# Reading a minibinder's interface with a HIRAN domain

The starting design is an 88-residue minibinder set against a HIRAN domain-containing protein from Macrococcus bohemicus.

Target: MEGNIVTYVAYTNKHSENFDASINEHAKTYKRKKYDGKSKKQILSLLEDYTKIYRYNAIRTIQVKFELEPENEYDENAVRVLFRKRVIGYVPKEHSKMVHDLIRDNKNVKGTLVFSDAYYMTLDDYEELIEEKGDYYHTELYICVE

Starting binder: SKRKIIEIPIVFEDEETDEQEAHEITIEVEEEDANNVEVLKKKVKEGVRELKKEGKIKKGTKAVDIGPDFSFRIQQKLVEAVNEVLKE

Co-folded model of the target and the binder:
Amino acid sequence: MEGNIVTYVAYTNKHSENFDASINEHAKTYKRKKYDGKSKKQILSLLEDYTKIYRYNAIRTIQVKFELEPENEYDENAVRVLFRKRVIGYVPKEHSKMVHDLIRDNKNVKGTLVFSDAYYMTLDDYEELIEEKGDYYHTELYICVE
Amino acid sequence: SKRKIIEIPIVFEDEETDEQEAHEITIEVEEEDANNVEVLKKKVKEGVRELKKEGKIKKGTKAVDIGPDFSFRIQQKLVEAVNEVLKE
Repeated sequence: MEGNIVTYVAYTNKHSENFDASINEHAKTYKRKKYDGKSKKQILSLLEDYTKIYRYNAIRTIQVKFELEPENEYDENAVRVLFRKRVIGYVPKEHSKMVHDLIRDNKNVKGTLVFSDAYYMTLDDYEELIEEKGDYYHTELYICVE
Repeated sequence: SKRKIIEIPIVFEDEETDEQEAHEITIEVEEEDANNVEVLKKKVKEGVRELKKEGKIKKGTKAVDIGPDFSFRIQQKLVEAVNEVLKE
């Protein structure tokens, strides 16, 4: 049964240069401020309740495309996920065959991406504010066929 | 019923240069219509026609994104509606 898929983008950590570039372009186009323009004081207040405050948090976009990758060594049904024309990862293996077959059959497969940046602010061991880059991006990927 | 004013950024992409630019439209809807796809399409089309009349949308561009508080299906349908207007 073909329907809507709610999933994530796999292997984003291996595409961080691309993802960062697309995030920076998105933020420039939308004139989004890092941390929503919050001051250090406001961020410190938030860190009383949260461990990490992401530079861009839960951003939605439909600038998502899919490409087949039949030469993939690990999965001949691999489907690349592109955000603003850059590969940022893959459709997870549990969904890859179904999405692959839909694209192969020339169905209109659309995606919506919700992401948070890998950069965040947190407190170090001395309770001083620092900025770090995490190992991966939090993503939600909504896939639908029209 | 109460009316709601929604500011909607729409991202346009120049098909030759790939440059993107956001422009905002403002629509007014009844609260019960805030998730009504057909009402939203009509209001968004009207707003985009105004942007065209004001000369704010270059020829040879397409809509590639729309934000921010719509469900993903509504976002997709609204972008399609904008592109219908751009082809007029």

The binder's strands meet the target's T29, Y30, T61 to Q63, R84 and K85, while its second helix lies across the target's I62, K110, T112 and Y142. Every structure and outcome here is computed, with no measurements behind it. Each step makes substitutions in the running best binder and is compared with it.

## Q20->S

Binder Q20, on the second strand, hydrogen-bonds to target Q63 and R84. What happens to binding with serine there?

Predicted binding deteriorates sharply, and no reliable pose emerges. Serine is probably too short to reach those partners.

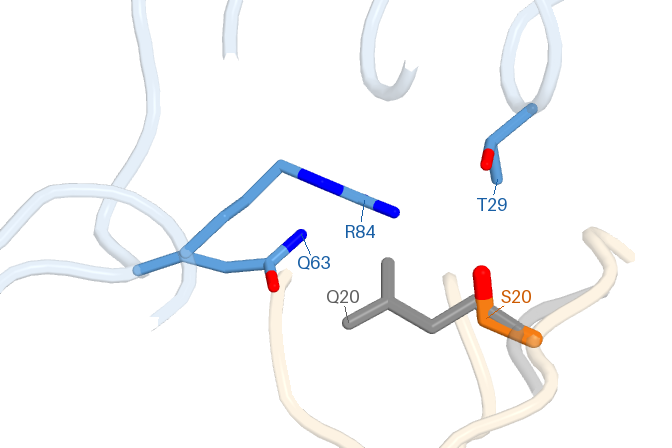
Q20->S overlaid on the earlier pose near target T29, Q63 and R84, with the old side chain gray, the new orange and target residues blue. Throughout, dashed lines are the polar contacts of just the one model drawn; the discussion ignores those that don't recur across predictions.

## E21->Q + V64->F

Binder E21 grazes target T29, and V64, on the third strand, rests against target Q63. Does this pair destabilize the association?

Yes, greatly, in the prediction, which leaves the binder's placement uncertain. Phenylalanine may crowd the site, though neither substitution is tested alone.

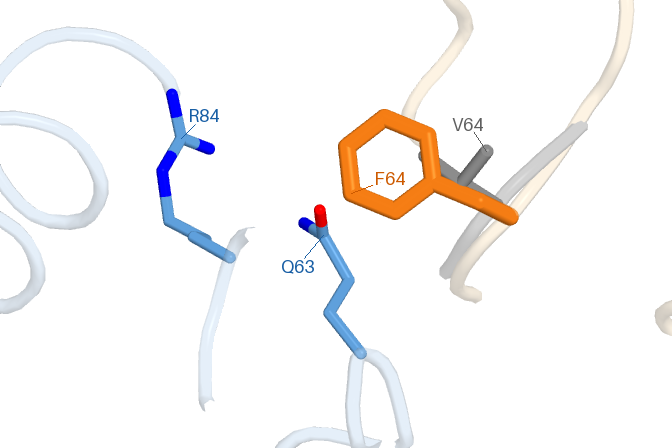
V64->F overlaid on the earlier pose, beside target Q63 and R84.

## Q76->N

Binder Q76, in the second helix, touches target I62 and K110 and hydrogen-bonds to the target's G111 backbone. Does shortening it impair binding?

No, predicted binding is about the same. Asparagine only brushes this patch, suggesting that glutamine's contacts contribute little. Q76 stays.

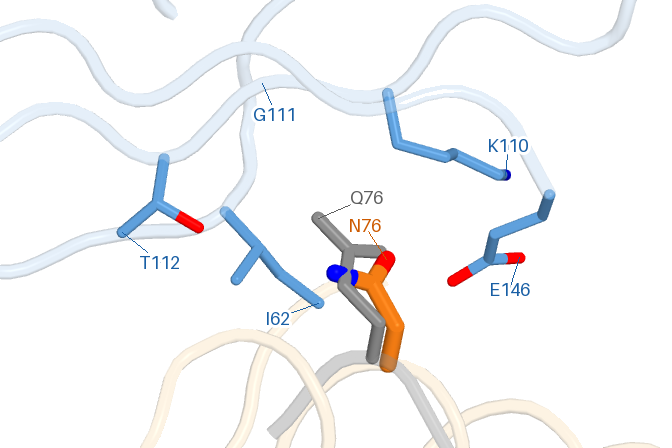
Q76->N among target I62, K110, G111, T112 and E146.

## Q76->H

Now a ring replaces that same glutamine against target I62, K110 and G111. Keep or toss?

Keep: predicted binding improves, giving a new running best. Histidine preserves those contacts and adds a hydrogen bond to target T112, a plausible source of the gain. Binder Q75 also picks up a hydrogen bond to target R60.

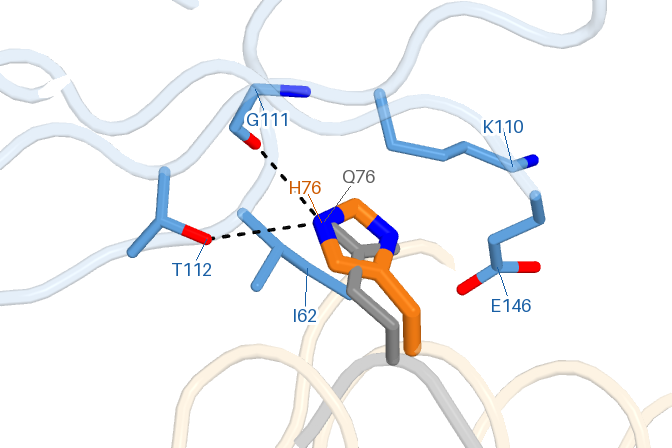
Q76->H among target I62, K110, G111, T112 and E146.

## D18->N + V79->N

Binder D18, on the second strand, forms a salt bridge with target K85; helical V79 leans on target I62. Do two asparagines raise, lower or preserve binding?

They preserve it, by prediction, and are not adopted. N18 hydrogen-bonds to the lysine and N79 still meets the isoleucine, so both roles seem covered.

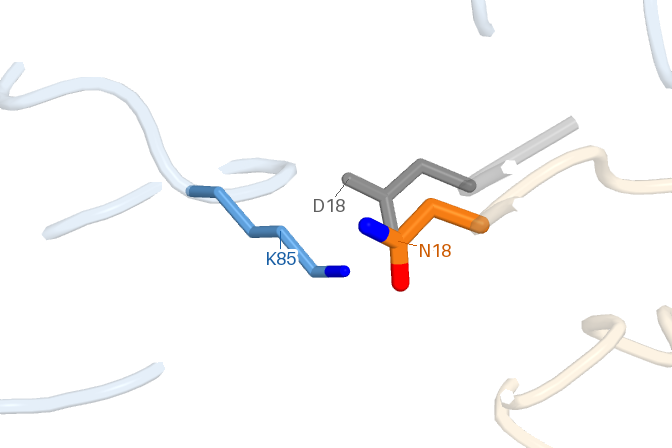
D18->N beside target K85.

## D18->Q + F72->L + R73->H

Binder D18 pairs with target K85. In the helix, F72 covers target T112, Y142 and C144, and R73 reaches target N4 and C144. Do these substitutions damage the interface?

No, predicted binding holds, and the running best stands. Q18 hydrogen-bonds to target K85, L72 touches target R60, T112 and Y142, and H73 makes no lasting contact. The aromatic ring and arginine both look dispensable.

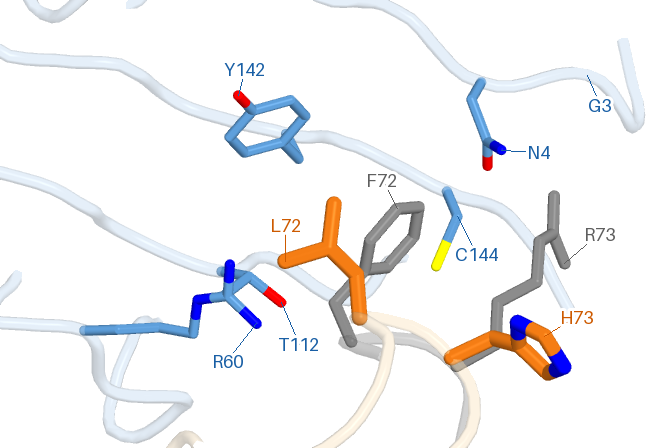
F72->L + R73->H near target G3, N4, R60, T112, Y142 and C144.

## I66->M + E80->P

Binder I66, on the third strand, skims target Y30; helical E80 sits near the like-charged target E146. How does binding respond?

It deteriorates steeply in the model. M66 still skims the tyrosine and P80 loses touch with the target, so contacts explain little. Proline may disrupt the middle of the helix, outweighing any relief from repulsion.

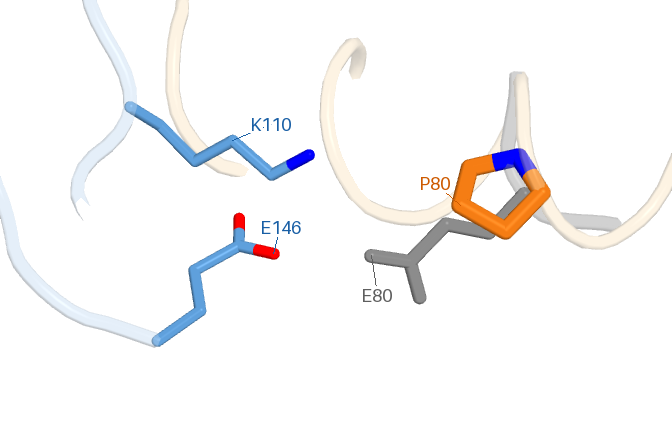
E80->P near target K110 and E146.

## F72->M + R73->A + H76->L

Binder F72 and R73 contact the target around Y142, C144 and N4, while H76 hydrogen-bonds to target G111 and T112. Is the association less stable with three nonpolar replacements?

Yes, the modelled association weakens. M72 spreads over more surface, A73 touches target M1, and L76 meets target I62, K110 and E146. Losing both of histidine's hydrogen bonds is one possible cause.

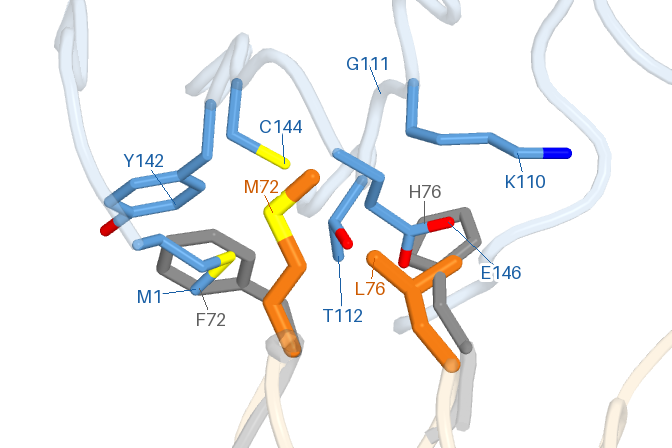
F72->M + H76->L among target M1, K110, G111, T112, Y142, C144 and E146.

## Q20->W + F70->Q + Q75->D

Binder Q20 bonds to target Q63 and R84, loop residue F70 brushes target R60, and helical Q75 contacts target R60 and I62. Does this trio impair binding?

Yes, severely, according to a prediction that finds no dependable pose. Tryptophan probably cannot reproduce glutamine's hydrogen bonds, but the other substitutions may share the blame.

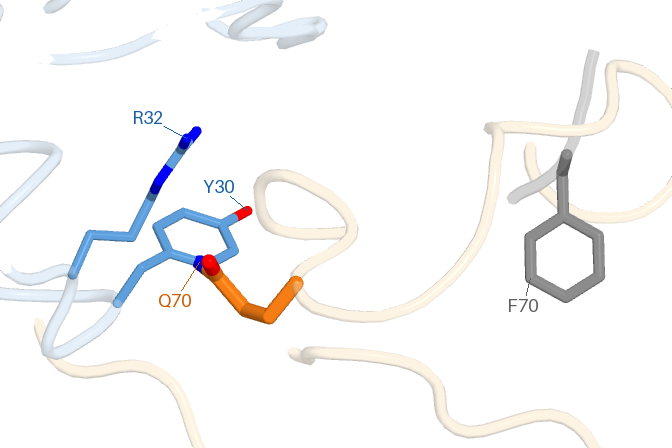
F70->Q overlaid on the earlier pose, with target Y30 and R32.

## F72->P + Q75->L

Binder F72 lies on target T112, Y142 and C144; Q75 hydrogen-bonds to target R60 and touches target I62. Keep or toss?

Keep: computed binding improves, and both join the running best. P72 retains target T112 and Y142, while L75 nestles against target R60 and I62. Proline often suits a helix's first turn, and leucine may fit this greasy patch better, but their contributions cannot be separated.

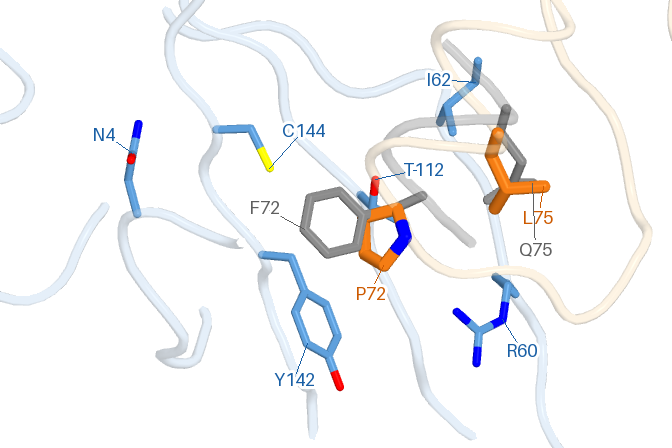
F72->P + Q75->L near target N4, R60, I62, T112, Y142 and C144.

## D18->N

Binder D18 still has its salt bridge to target K85. Does removing only this charge raise, lower or preserve binding?

Predicted binding is preserved, and the running best is unchanged. Asparagine's hydrogen bond to the lysine apparently suffices.

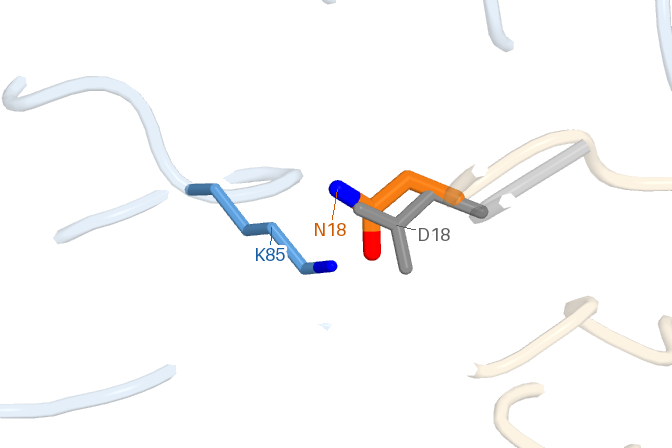
D18->N facing target K85.

## D18->N + P68->F + R73->L

Binder D18 pairs with target K85, loop residue P68 grazes target R60, and R73 now lacks a stable contact. Does this combination damage the interface?

No, it benefits predicted binding, and all three are carried forward. N18 hydrogen-bonds to target K85, but F68 and L73 add no firm contacts. Since D18->N alone is neutral, the others may act indirectly: binder G67 gains a backbone hydrogen bond to target Y30.

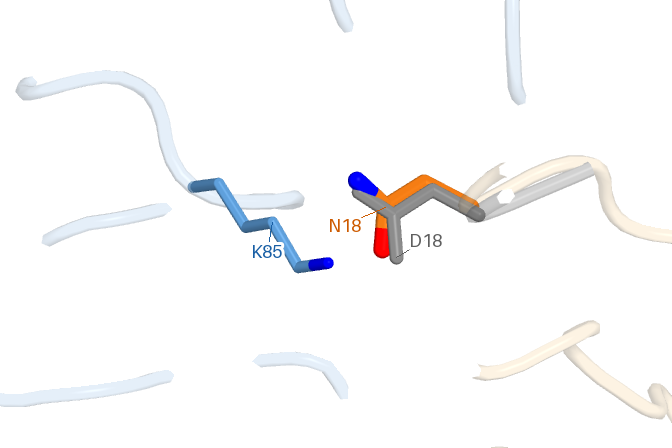
D18->N next to target K85.

## N18->L + L75->R

Binder N18 hydrogen-bonds to target K85, and L75 sits against target R60 and I62. What becomes of binding?

It is predicted to deteriorate heavily. L18 cannot hydrogen-bond to the lysine, R75 brings positive charge beside target R60, and binder G67 loses its bond to target Y30. Any of these could contribute.

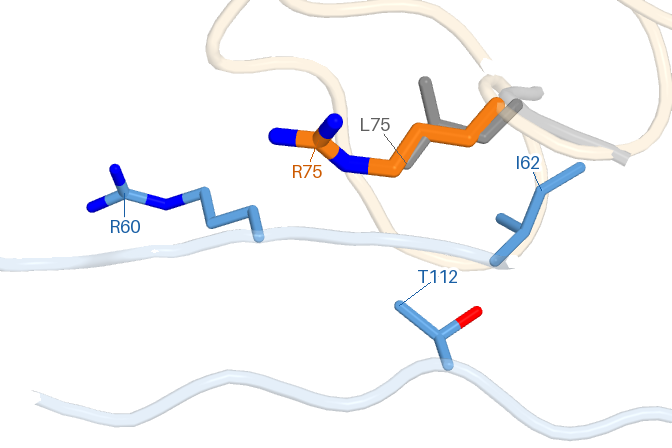
L75->R beside target R60, I62 and T112.

## Q20->V

Binder Q20 still links target Q63 and R84. Does valine make the association less stable?

Yes, computed stability falls. V20 merely brushes target T29 and R84. As with serine, losing glutamine's long polar reach seems costly.

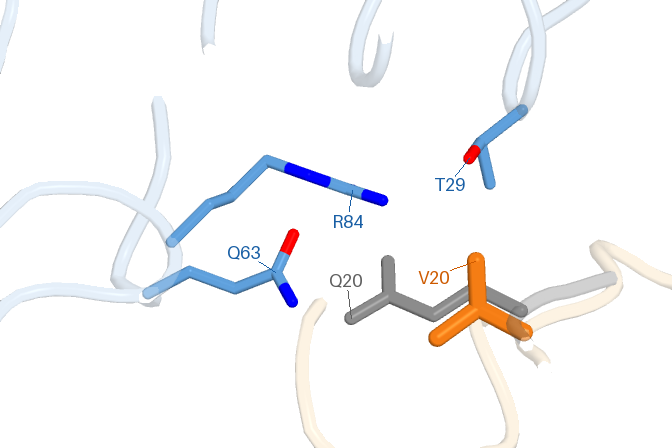
Q20->V near target T29, Q63 and R84.

## D69->N

Binder D69, in the loop, forms a salt bridge with target R60. Does neutralizing it impair binding?

No, predicted binding stays level, and D69 remains. Asparagine hydrogen-bonds to the arginine, which appears to be enough.

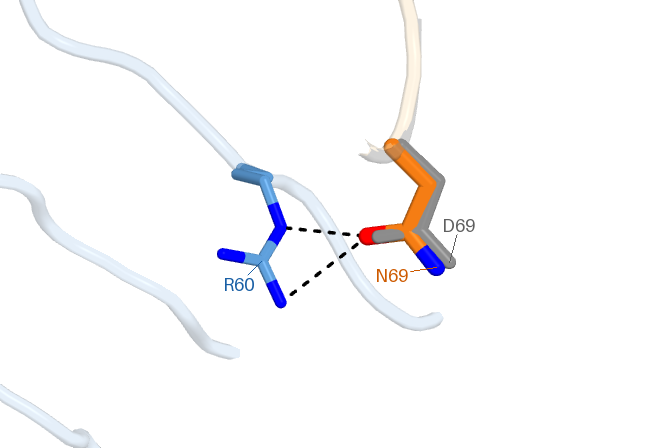
D69->N beside target R60.

## N18->E + F68->I + L75->V

Binder N18 bonds to target K85, F68 skims target R60, and L75 spans target R60 and I62. Keep or toss?

Toss: modelled binding worsens. E18 makes a salt bridge with target K85, but I68 and V75 both lose target R60. Thinner coverage of that arginine may be responsible.

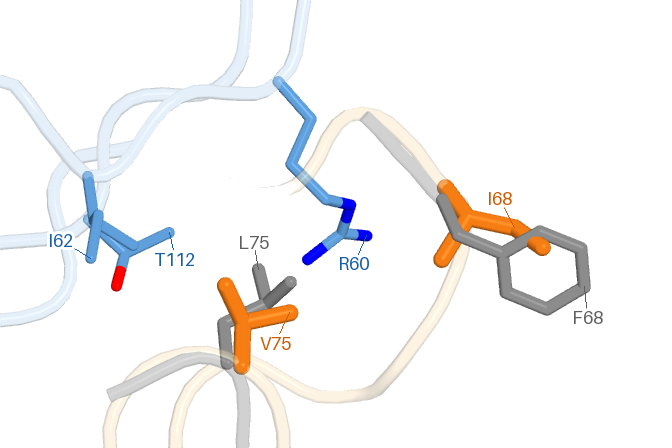
F68->I + L75->V near target R60, I62 and T112.

## G67->S + L75->V + H76->Y

Binder G67 bonds to target Y30, L75 covers target R60 and I62, and H76 bonds to target G111 and T112. Do these replacements raise, lower or preserve binding?

They lower it in the prediction. S67 keeps its bond and adds another to the target's R60 backbone. However, V75 loses its R60 contact and Y76 lacks the T112 bond, which may outweigh that addition.

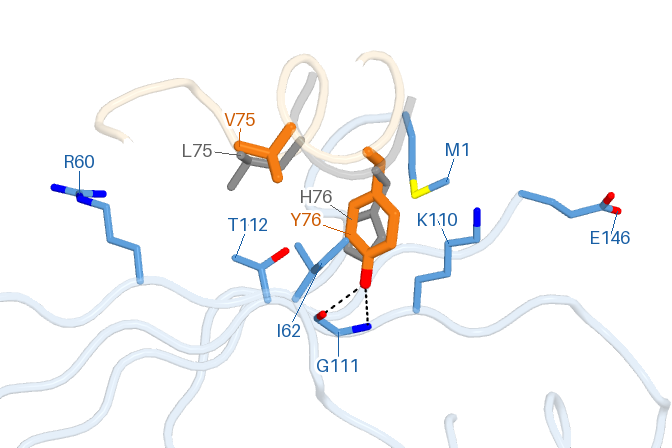
L75->V + H76->Y among target M1, R60, I62, K110, G111, T112 and E146.

## G67->V

Binder G67, in the loop, hydrogen-bonds through its backbone to target Y30. Does a side chain here damage the interface?

Yes, predicted binding suffers. V67 presses against the tyrosine without that bond, while binder P9, V11 and L75 lose target Y30, T29 and R60 respectively. The added bulk probably shifts the fit.

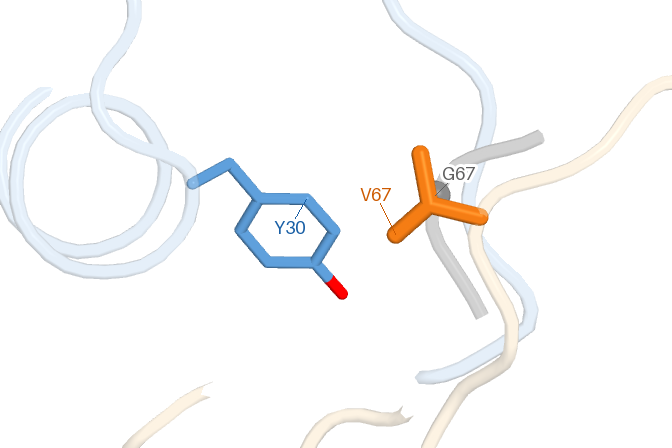
G67->V against target Y30.

## The overall best design

The best design carries D18->N + P68->F + F72->P + R73->L + Q75->L + Q76->H. Its predicted binding is far better than the start's, with a confidently modelled interface.

Final binder: SKRKIIEIPIVFEDEETNEQEAHEITIEVEEEDANNVEVLKKKVKEGVRELKKEGKIKKGTKAVDIGFDFSPLILHKLVEAVNEVLKE

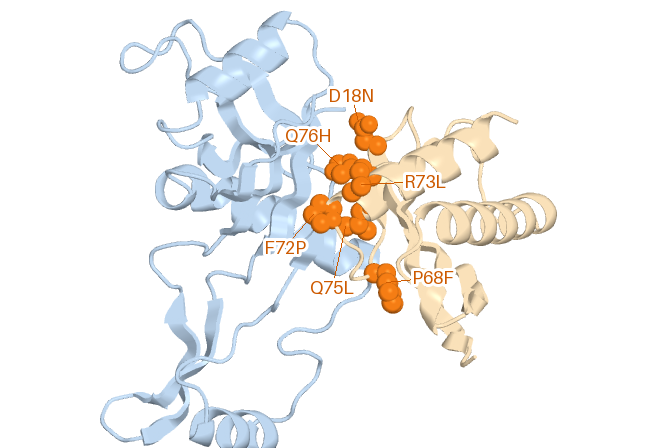
The final complex, with the target pale blue, the binder pale orange and side chains differing from the start as orange spheres.

## What this target wants

The predictions favor glutamine at binder position 20, reaching target Q63 and R84, and histidine at 76, bonding to target G111 and T112. They favor leucine at 75 across target R60 and I62, alongside proline at 72, and glycine at 67 beside target Y30. Binder positions 18 and 69 suit hydrogen-bond acceptors for target K85 and R60, with charge optional. Binder P9, V11, V64 and D65 supply strand contacts present in both the starting and final designs.

The predictions argue against serine or valine at binder position 20 and valine at 67. Less certainly, because they come with other substitutions, they discourage bulk at 64, arginine or valine at 75, leucine or tyrosine at 76, and proline at 80.